The target was a tail fiber assembly protein from Enterobacteriaceae, or possibly one domain of it. Its binding site combined several short strands with the surrounding loops, and the binder was a nanobody of 126 residues. All structures and effects on binding described here were computed, and none was measured at the bench.

Target sequence: GCTFVAPPEDKPTFVTLWNGTEWIYLKDLRGQLAWNTGTREAITILEVGPVPDGYTLKMPGQFDEWNGSAWVKNEEAERAYLIAQADRQKTKLLSAASEQISLLSYAVSSGQA

Starting nanobody: EVQLVESGGGLVQPGGSLRLSCAASGRTDDLLAMAWFRQAPGQEREFVAGINWVFDTTLYADSVRGRFTNSRDNSKNTLYLQMNSLRAEDTAVYYCAARNYVVPRNFDGPGKYDYWGQGTLVTVSS

Predicted starting complex, target first:
């Protein structure tokens, strides 16, 4: 027969759930971010339950790749990014300097004084 | 996915000691309980010791109480079973198990566990 079983006492950071046979405690993850281990995209956990499949509570860094247990930085990707960033700044500075030289050359040849 | 890997099994004389380890890896963020089970030839798998971190309690089967000590290293996600005063009836394959919930009525003793290791053999023989 059916017998009502009272939930156990509240405990901070946990939630109680009837599993069909008995009350259990689960970690209350609602409101926490979880990250997709393949895409690194974040979601907010909205429902009581385990961490969704394919997600982790561990926040990745920009160049991290999931190895099955942890985020591991891809050092080659980081180096490539930093090199590309430095090259873009160099190109930007060289273009600005070239434009200024052209403006000054034009002003001198037109006799503005 | 959680991977559990047991180690430390072997041959030991009656009265001797052995320490088993279970390393948990993978998505361990929401685990709340871990336990040791054992299975001897011709027997059903039986609960040995369990630990949870909702109530921070450890439960032991009556047959091992006072002889075995269960403990956990949070920084390494590792469960240990220190087995002292070993007897021939302790001979079994020992399994580590884990789950992401705690059952208040049995303080994480017997019941269903979702993740299991491969087992490690303990033989107690003269």
């Amino acid at each position: 027969g059916c017998t009502f079983v009272a939930p156990p006492e509240d405990k901070p950071t946990f939630v109680t759930l009837w599993n069909g046979t008995e009350w259990i405690y689960l970690k209350d993850l609602r409101g926490q971010l979880a990250w997709n281990t393949g895409t690194r995209e974040a979601i907010t956990i909205l429902e009581v339950g385990p961490v969704p499949d394919g997600y982790t509570l561990k926040m990745p860094g920009q160049f991290d790749e999931w190895n099955g247990s942890a985020w591991v930085k891809n050092e080659e990707a980081e180096r490539a990014y930093l090199i590309a960033q430095a090259d873009r700044q160099k190109t930007k500075l060289l273009s600005a300097a070239s434009e200024q030289i052209s403006l000054l050359s034009y002003a001198v040849s037109s006799g503005q004084a | 996915e959680v991977q559990l890997v047991e180690s430390g099994g072997g041959l030991v004389q009656p009265g001797g000691s052995l320490r088993l380890s279970c390393a948990a890896s993978g998505r361990t963020d929401d685990l709340l309980a871990m336990a040791w089970f054992r299975q001897a030839p011709g027997q059903e798998r039986e609960f040995v010791a369990g630990i949870n971190w909702v109530f921070d309690t450890t439960l032991y089967a009556d047959s091992v109480r006072g002889r075995f000590t269960n403990s956990r290293d949070n920084s390494k996600n590792t469960l240990y079973l220190q087995m002292n005063s070993l007897r021939a009836e302790d001979t079994a394959v020992y399994y580590c198990a884990a789950r992401n919930y705690v059952v208040p009525r049995n303080f994480d003793g017997p019941g269903k566990y979702d993740y299991w290791g491969q087992g490690t053999l303990v033989t107690v023989s003269s």

Numbering runs sequentially along each chain, without an antibody scheme. In the starting model, the binder's CDR1 lay along the target loops around V51 and T56, and its CDR2 rested against target K11, F14 and Y25. CDR3 followed the target strand from W23 to K27. Each trial was built on the best design so far and compared with it.

Trial 1 changed Y to P at position 101, P to V at 104 and G to T at 111, all in CDR3, and was predicted to be deleterious. Binder Y101 had lain against target I24 and L26, and binder P104 against target P8 and Y25, while position 111 had no lasting contact. The variant could not be placed reliably. Proline removes the aromatic ring and constrains the backbone, which may have mattered at 101, but the three effects could not be separated.

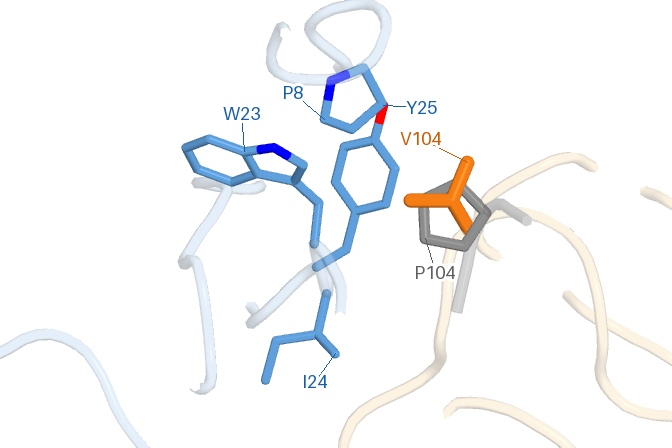
P to V at binder position 104 near target P8, W23, I24 and Y25, with the old side chain gray, the new one orange and target residues blue. In every panel, a dashed line is a polar contact in that particular model; the text counts only contacts that most of the models share.

Trial 2, N to M at position 100 in CDR3, gave a poorer predicted binder. The asparagine had only grazed target Y25, L26 and P50, yet with methionine no dependable complex emerged. Such light contacts did not explain the loss, and an effect on the loop's shape was only a possibility.

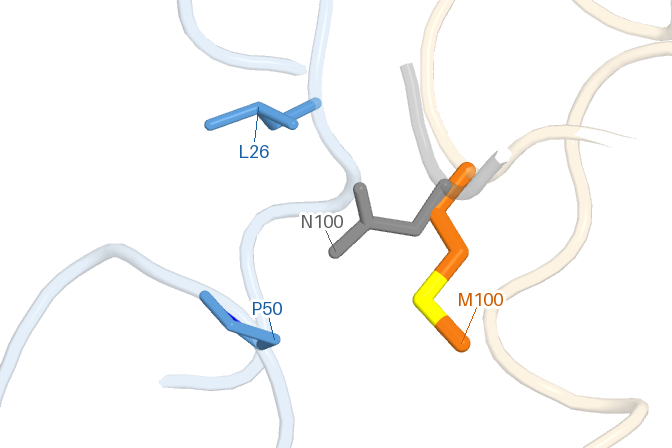
N to M at binder position 100, with target L26 and P50.

Trial 3 combined M to L at position 34, N to D at 100, P to V at 104 and D to L at 108, and was inferior by the score. Binder positions 34 and 108 had made no persistent contact, so any effect there was probably indirect. Aspartate at 100 brought a charge near the nonpolar target L26 and P50. The docking was too uncertain to single out a cause.

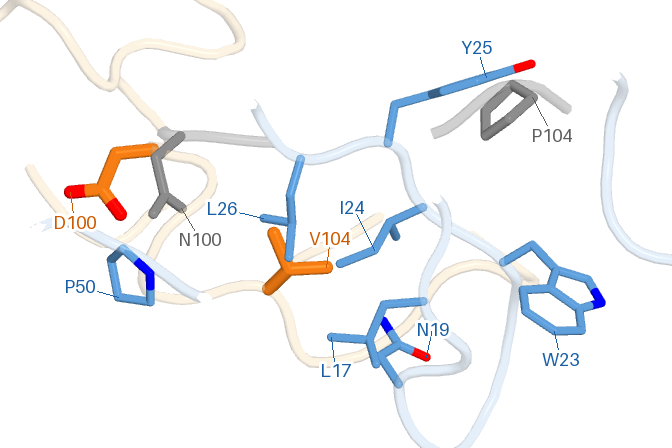
P to V at binder position 104 and N to D at 100, overlaid on the earlier pose near target W23 to L26 and P50.

Trial 4 changed Y to L at position 101, V to G at 102 and R to G at 105, and the result was expected to be a weaker binder. Binder V102 had been hydrogen-bonded to target Y25, backbone to backbone, while R105 had no regular partner. Glycine can make the same bond, but two new glycines may have loosened CDR3 just as the ring at 101 was lost. No trustworthy placement was found.

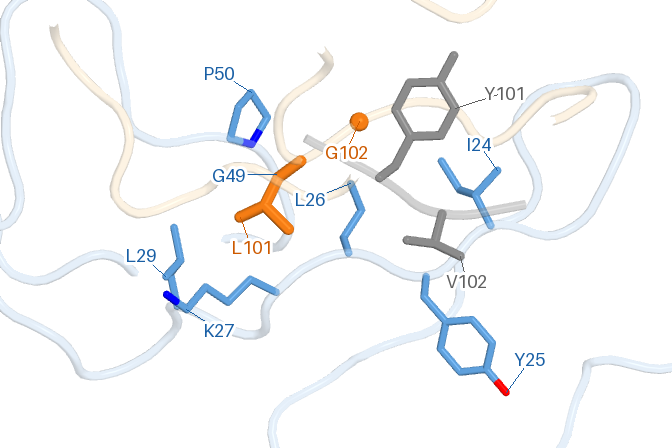
Y to L at binder position 101 and V to G at 102, overlaid on the earlier pose beside target I24 to K27.

Trial 5 introduced D to L at position 29, D to N at 30, F to Y at 55 and P to D at 104, a set predicted to be deleterious. Binder D29 had hydrogen-bonded to target T56 and the backbone of L57, and binder D30 to the backbone of target V51. A leucine side chain cannot form such bonds, and aspartate at 104 put a charge where proline had met target P8 and Y25. Either could have outweighed the milder replacements, though the binding mode was unresolved.

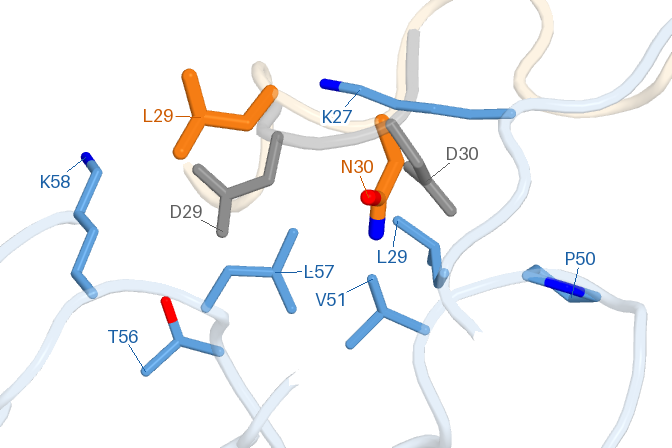
D to L at binder position 29 and D to N at 30, overlaid on the earlier pose near target K27, V51, T56 and L57.

Trial 6 made W to G at position 53, F to G at 55 and V to A at 103, and produced a poorer predicted binder. In CDR2, W53 had brushed target F14, and F55 had rested on target K11 and Y25. In CDR3, V103 had leaned on target E22. Trimming all three may have removed too much surface or rigidity at once, and the model settled on no clear arrangement.

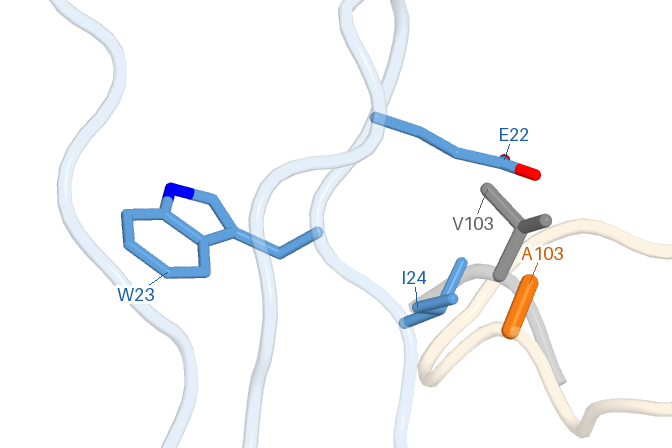
V to A at binder position 103, with target E22, W23 and I24.

Trial 7, F to E at position 55 in CDR2, was predicted to be beneficial and became the best design so far. The phenylalanine's packing against target K11 and Y25 disappeared, and the glutamate found no stable partner, although binder V102 now touched target Y25. An acid near a lysine may have been electrostatically favorable, but no salt bridge appeared in this model, so the contacts explained the gain only in part.

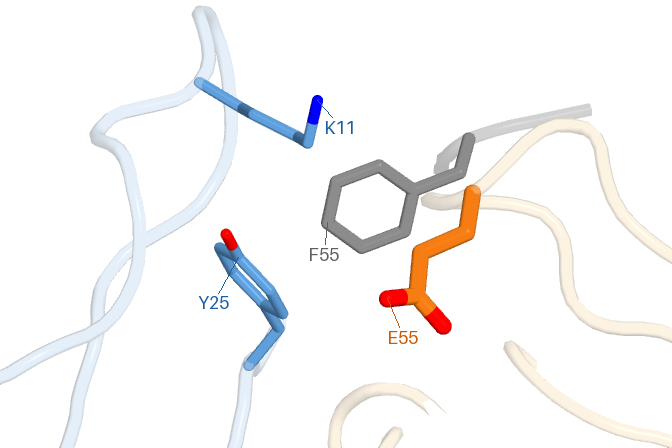
F to E at binder position 55, with target K11 and Y25.

Trial 8 changed R to Y at position 27, W to G at 53, N to K at 100 and P to V at 104. It was superior by the score, and all four were carried forward. In CDR1, R27 had bonded to the backbone of target V51, P52 and Y55 and formed a salt bridge with target D53. Tyrosine instead hydrogen-bonded to target T37 and nestled against T37, G54, Y55 and W66, a surface well suited to a ring with a polar tip. Binder V104 kept the contacts with target P8 and Y25, added I24 and W23, and formed a backbone hydrogen bond with W23. Unlike proline, valine has an amide hydrogen to offer a neighboring strand.

Binder G53 and K100 remained marginal contacts. Elsewhere, salt bridges formed from binder D29 to target K58 and from binder E55 to target K11. Binder D108 no longer sat close to the like-charged target E22, and binder V102 lost its packing on target Y25. No single replacement could be credited, and those at 53 and 104 had both appeared in unsuccessful combinations earlier.

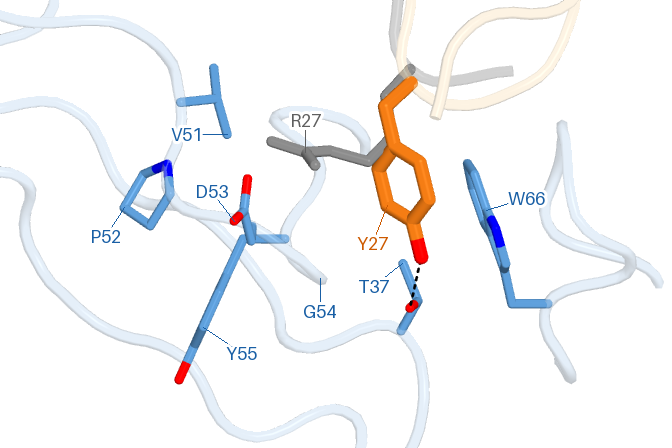
R to Y at binder position 27, with target T37, V51 to Y55 and W66.

Trial 9, G to D at position 109 in CDR3, was predicted to be neutral and was not kept. Neither residue engaged the target. Binder K112 gained a salt bridge to target E22 and binder Y101 gained contact with target L26, while binder V104 slipped off target I24. These shifts brought no clear net advantage.

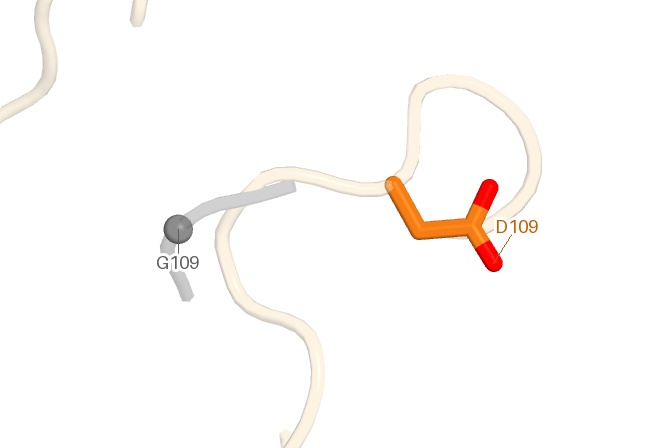
G to D at binder position 109, with the old binder overlaid on the new pose and no target residue near enough to draw.

Trial 10 made R to N at position 99, K to H at 112 and Y to W at 113, all in CDR3. The variant was expected to be a stronger binder and became the best design so far. None of the old residues had held the target consistently, and among the new ones only H112 did, through a hydrogen bond to target E22. Binder D29 also packed against target T56 and binder Y101 against target L26, while binder V104 lost target I24. The histidine bond was a plausible contributor, but the other two replacements might equally have helped by shaping the loop.

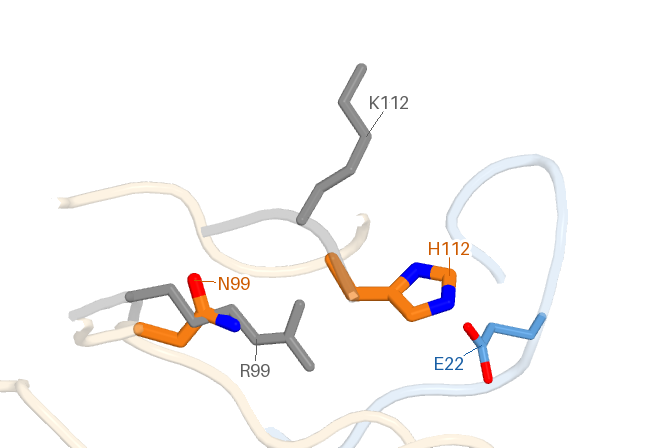
K to H at binder position 112 and R to N at 99, with target E22.

Trial 11 combined Y to H at position 27, Y to R at 101, V to E at 104 and R to W at 105, and was predicted to be strongly deleterious. It shrank the ring facing target W66 and put charges at both 101 and 104, which had covered largely nonpolar parts of the target strand. Binder R105 had bonded to target E22 through its backbone, which tryptophan could in principle also do. The cost of burying charge was a reasonable suspect, but no credible complex was available to check.

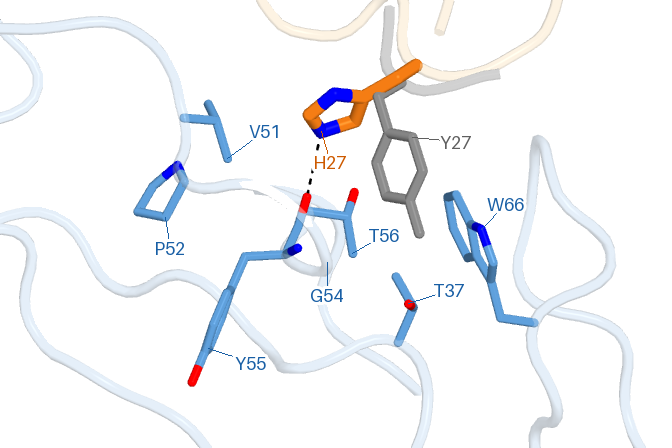
Y to H at binder position 27, with target T37, G54, Y55 and W66 among its neighbors.

Trial 12 changed Y to K at position 27, L to F at 31 and V to D at 102, giving a much poorer predicted binder. The lysine bonded to the backbone of target P52 but made none of the tyrosine's contacts. Binder F31 lost the leucine's faint touch on target K27, while binder D102 kept the backbone bond to target Y25. The salt bridge from binder D29 to target K58 went, as did the packing of binder Y101 on target L26. Losing the ring at 27 was the most visible damage, though it was not isolated.

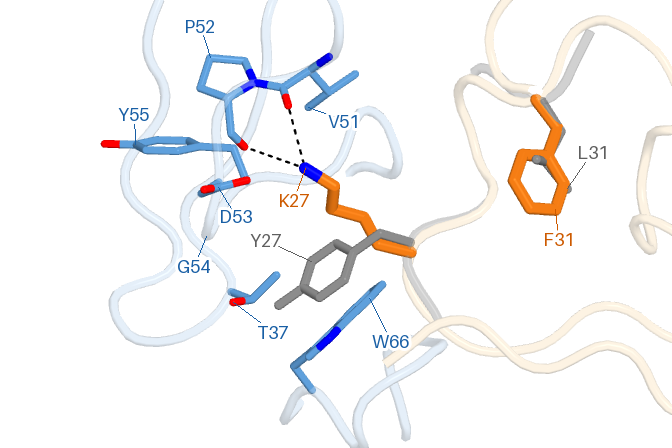
Y to K at binder position 27 and L to F at 31, with target T37, V51 to Y55 and W66.

Trial 13, with L to Q at position 31, Y to D at 101 and V to N at 102, was far inferior by the score. Binder L31 had been peripheral, but Y101 had covered target I24 and L26 and V102 had paired with the backbone of target Y25. Small polar residues probably suited this greasy stretch badly, and the nanobody's position became uncertain.

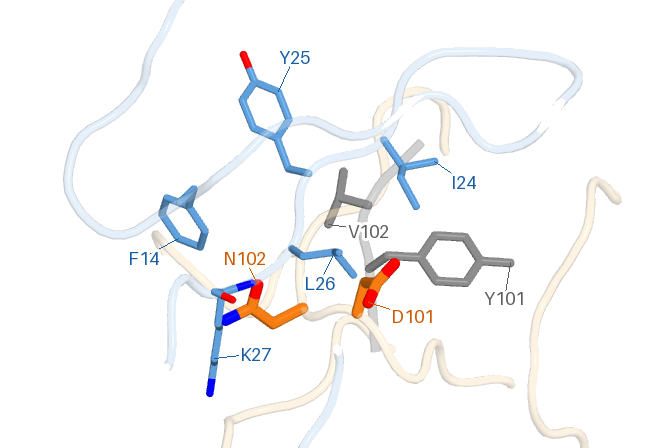
Y to D at binder position 101 and V to N at 102, overlaid on the earlier pose near target F14 and I24 to K27.

Trial 14 introduced Y to D at position 27, D to N at 30 and Y to E at 101, and was expected to be a much weaker binder. Acids replaced the rings that had lain on target W66 and on target I24 and L26, presumably sacrificing packing at both places. With no convincing model of the complex, it was unclear whether binder N30 could keep the bond to target V51.

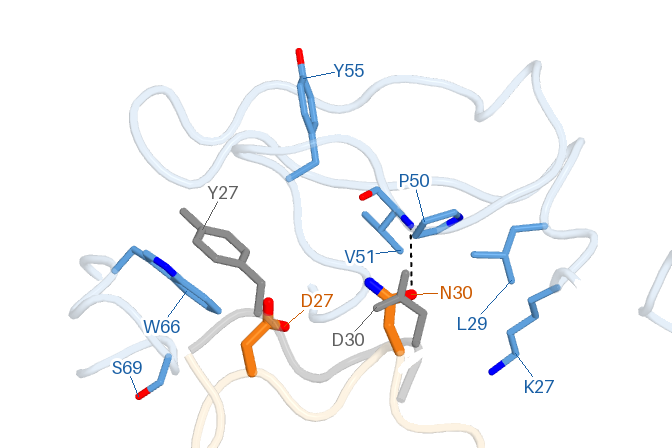
Y to D at binder position 27 and D to N at 30, near target V51, Y55 and W66.

Trial 15 made D to W at position 29, L to M at 32 and Y to W at 101, and was predicted to be highly deleterious. Tryptophan could not reproduce the aspartate's bonding to target T56, L57 and K58. The other replacements kept their nonpolar character but altered the shapes presented to target F14, L26 and K27 by binder position 32, and to target I24 and L26 by position 101. The variant found no well-defined fit.

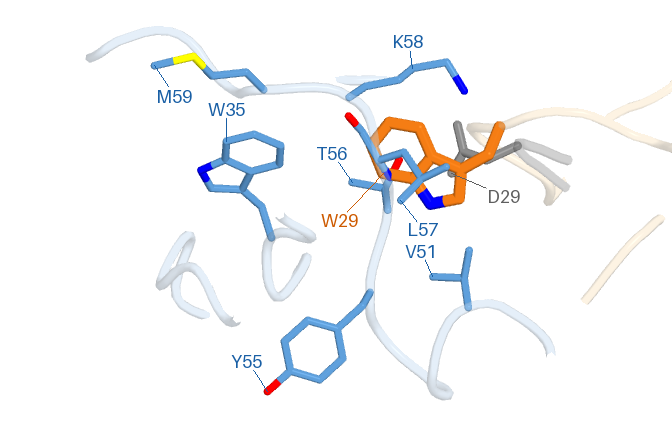
D to W at binder position 29, overlaid on the earlier pose near target T56, L57 and K58.

Trial 16, N to G at position 106 in CDR3, left the score essentially unchanged and was not adopted. Neither residue had a lasting contact. Binder V103 lost its packing on target E22, suggesting that this contact contributed little.

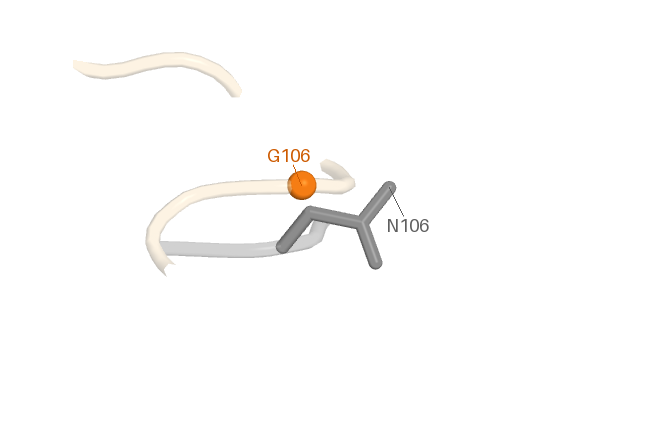
N to G at binder position 106, with no target residue near enough to draw.

Trial 17, Y to W at position 27, gave a poorer predicted binder. Tryptophan still lay against target T37, G54 and W66, but lost the hydrogen bond to T37 and the contact with target Y55. New contacts from binder V103 to target I24 and from binder N106 to target E22 did not compensate. This single replacement suggested that tyrosine's hydroxyl and shape mattered beyond its being aromatic.

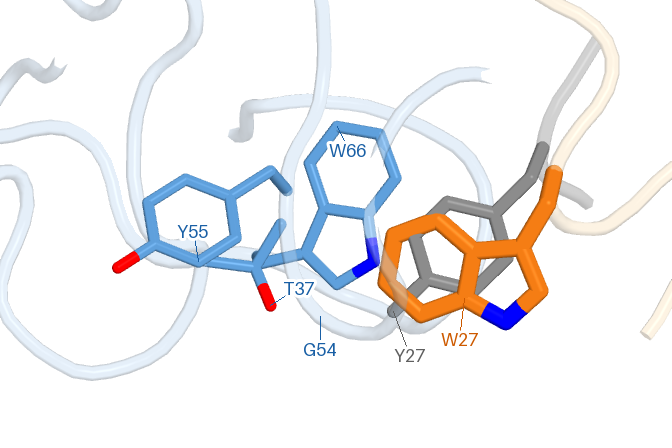
Y to W at binder position 27, with target T37, G54, Y55 and W66.

Trial 18, D to Y at position 29, was expected to be a far weaker binder. The compact aspartate had hydrogen-bonded to target T56 and the L57 backbone and paired with target K58. With a bulky neutral ring there, the complex could no longer be modelled with confidence. The loss of that polar network was the likely reason, consistent with the variants carrying leucine or tryptophan at this position.

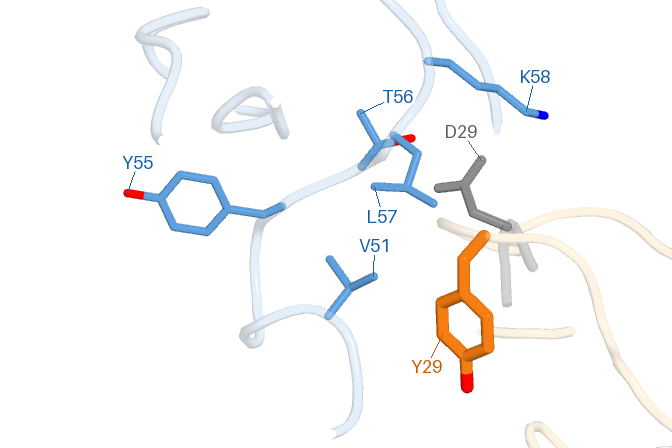
D to Y at binder position 29, with target V51 and Y55 to K58.

The best design overall was that of trial 10, which accumulated the replacements of trials 7, 8 and 10. It was a far better predicted binder than the start, although its interface was modelled with only moderate confidence.

Final nanobody: EVQLVESGGGLVQPGGSLRLSCAASGYTDDLLAMAWFRQAPGQEREFVAGINGVEDTTLYADSVRGRFTNSRDNSKNTLYLQMNSLRAEDTAVYYCAANKYVVVRNFDGPGHWDYWGQGTLVTVSS

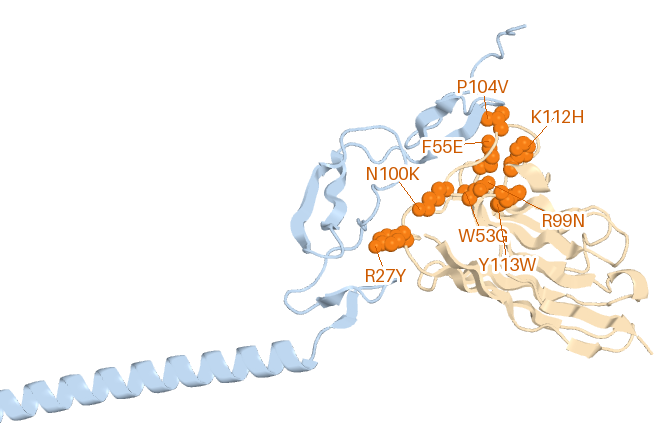
The final complex, with the target pale blue, the binder pale orange and the side chains that differ from the start as orange spheres.

In CDR1, the predictions favored tyrosine at binder position 27, against target T37, G54, Y55 and W66, and aspartate at 29, facing target T56, L57 and K58. Single replacements supported both, with binder D30 on target V51 and binder L32 on target F14 and L26 completing that side. In CDR2, they favored glutamate over phenylalanine at 55, near target K11, beside a nonpolar V54.

In CDR3, the favored design paired the backbones of binder V102 and V104 with target Y25 and W23, laid binder Y101 over target I24 and L26, and offered binder H112 to target E22. That evidence came from combined replacements and was less specific, although every variant that replaced Y101 fared worse. The predictions argued against bulky neutral residues at 29, tryptophan at 27 and methionine at 100, and more tentatively against charges at 101 and 104 or several new glycines at once.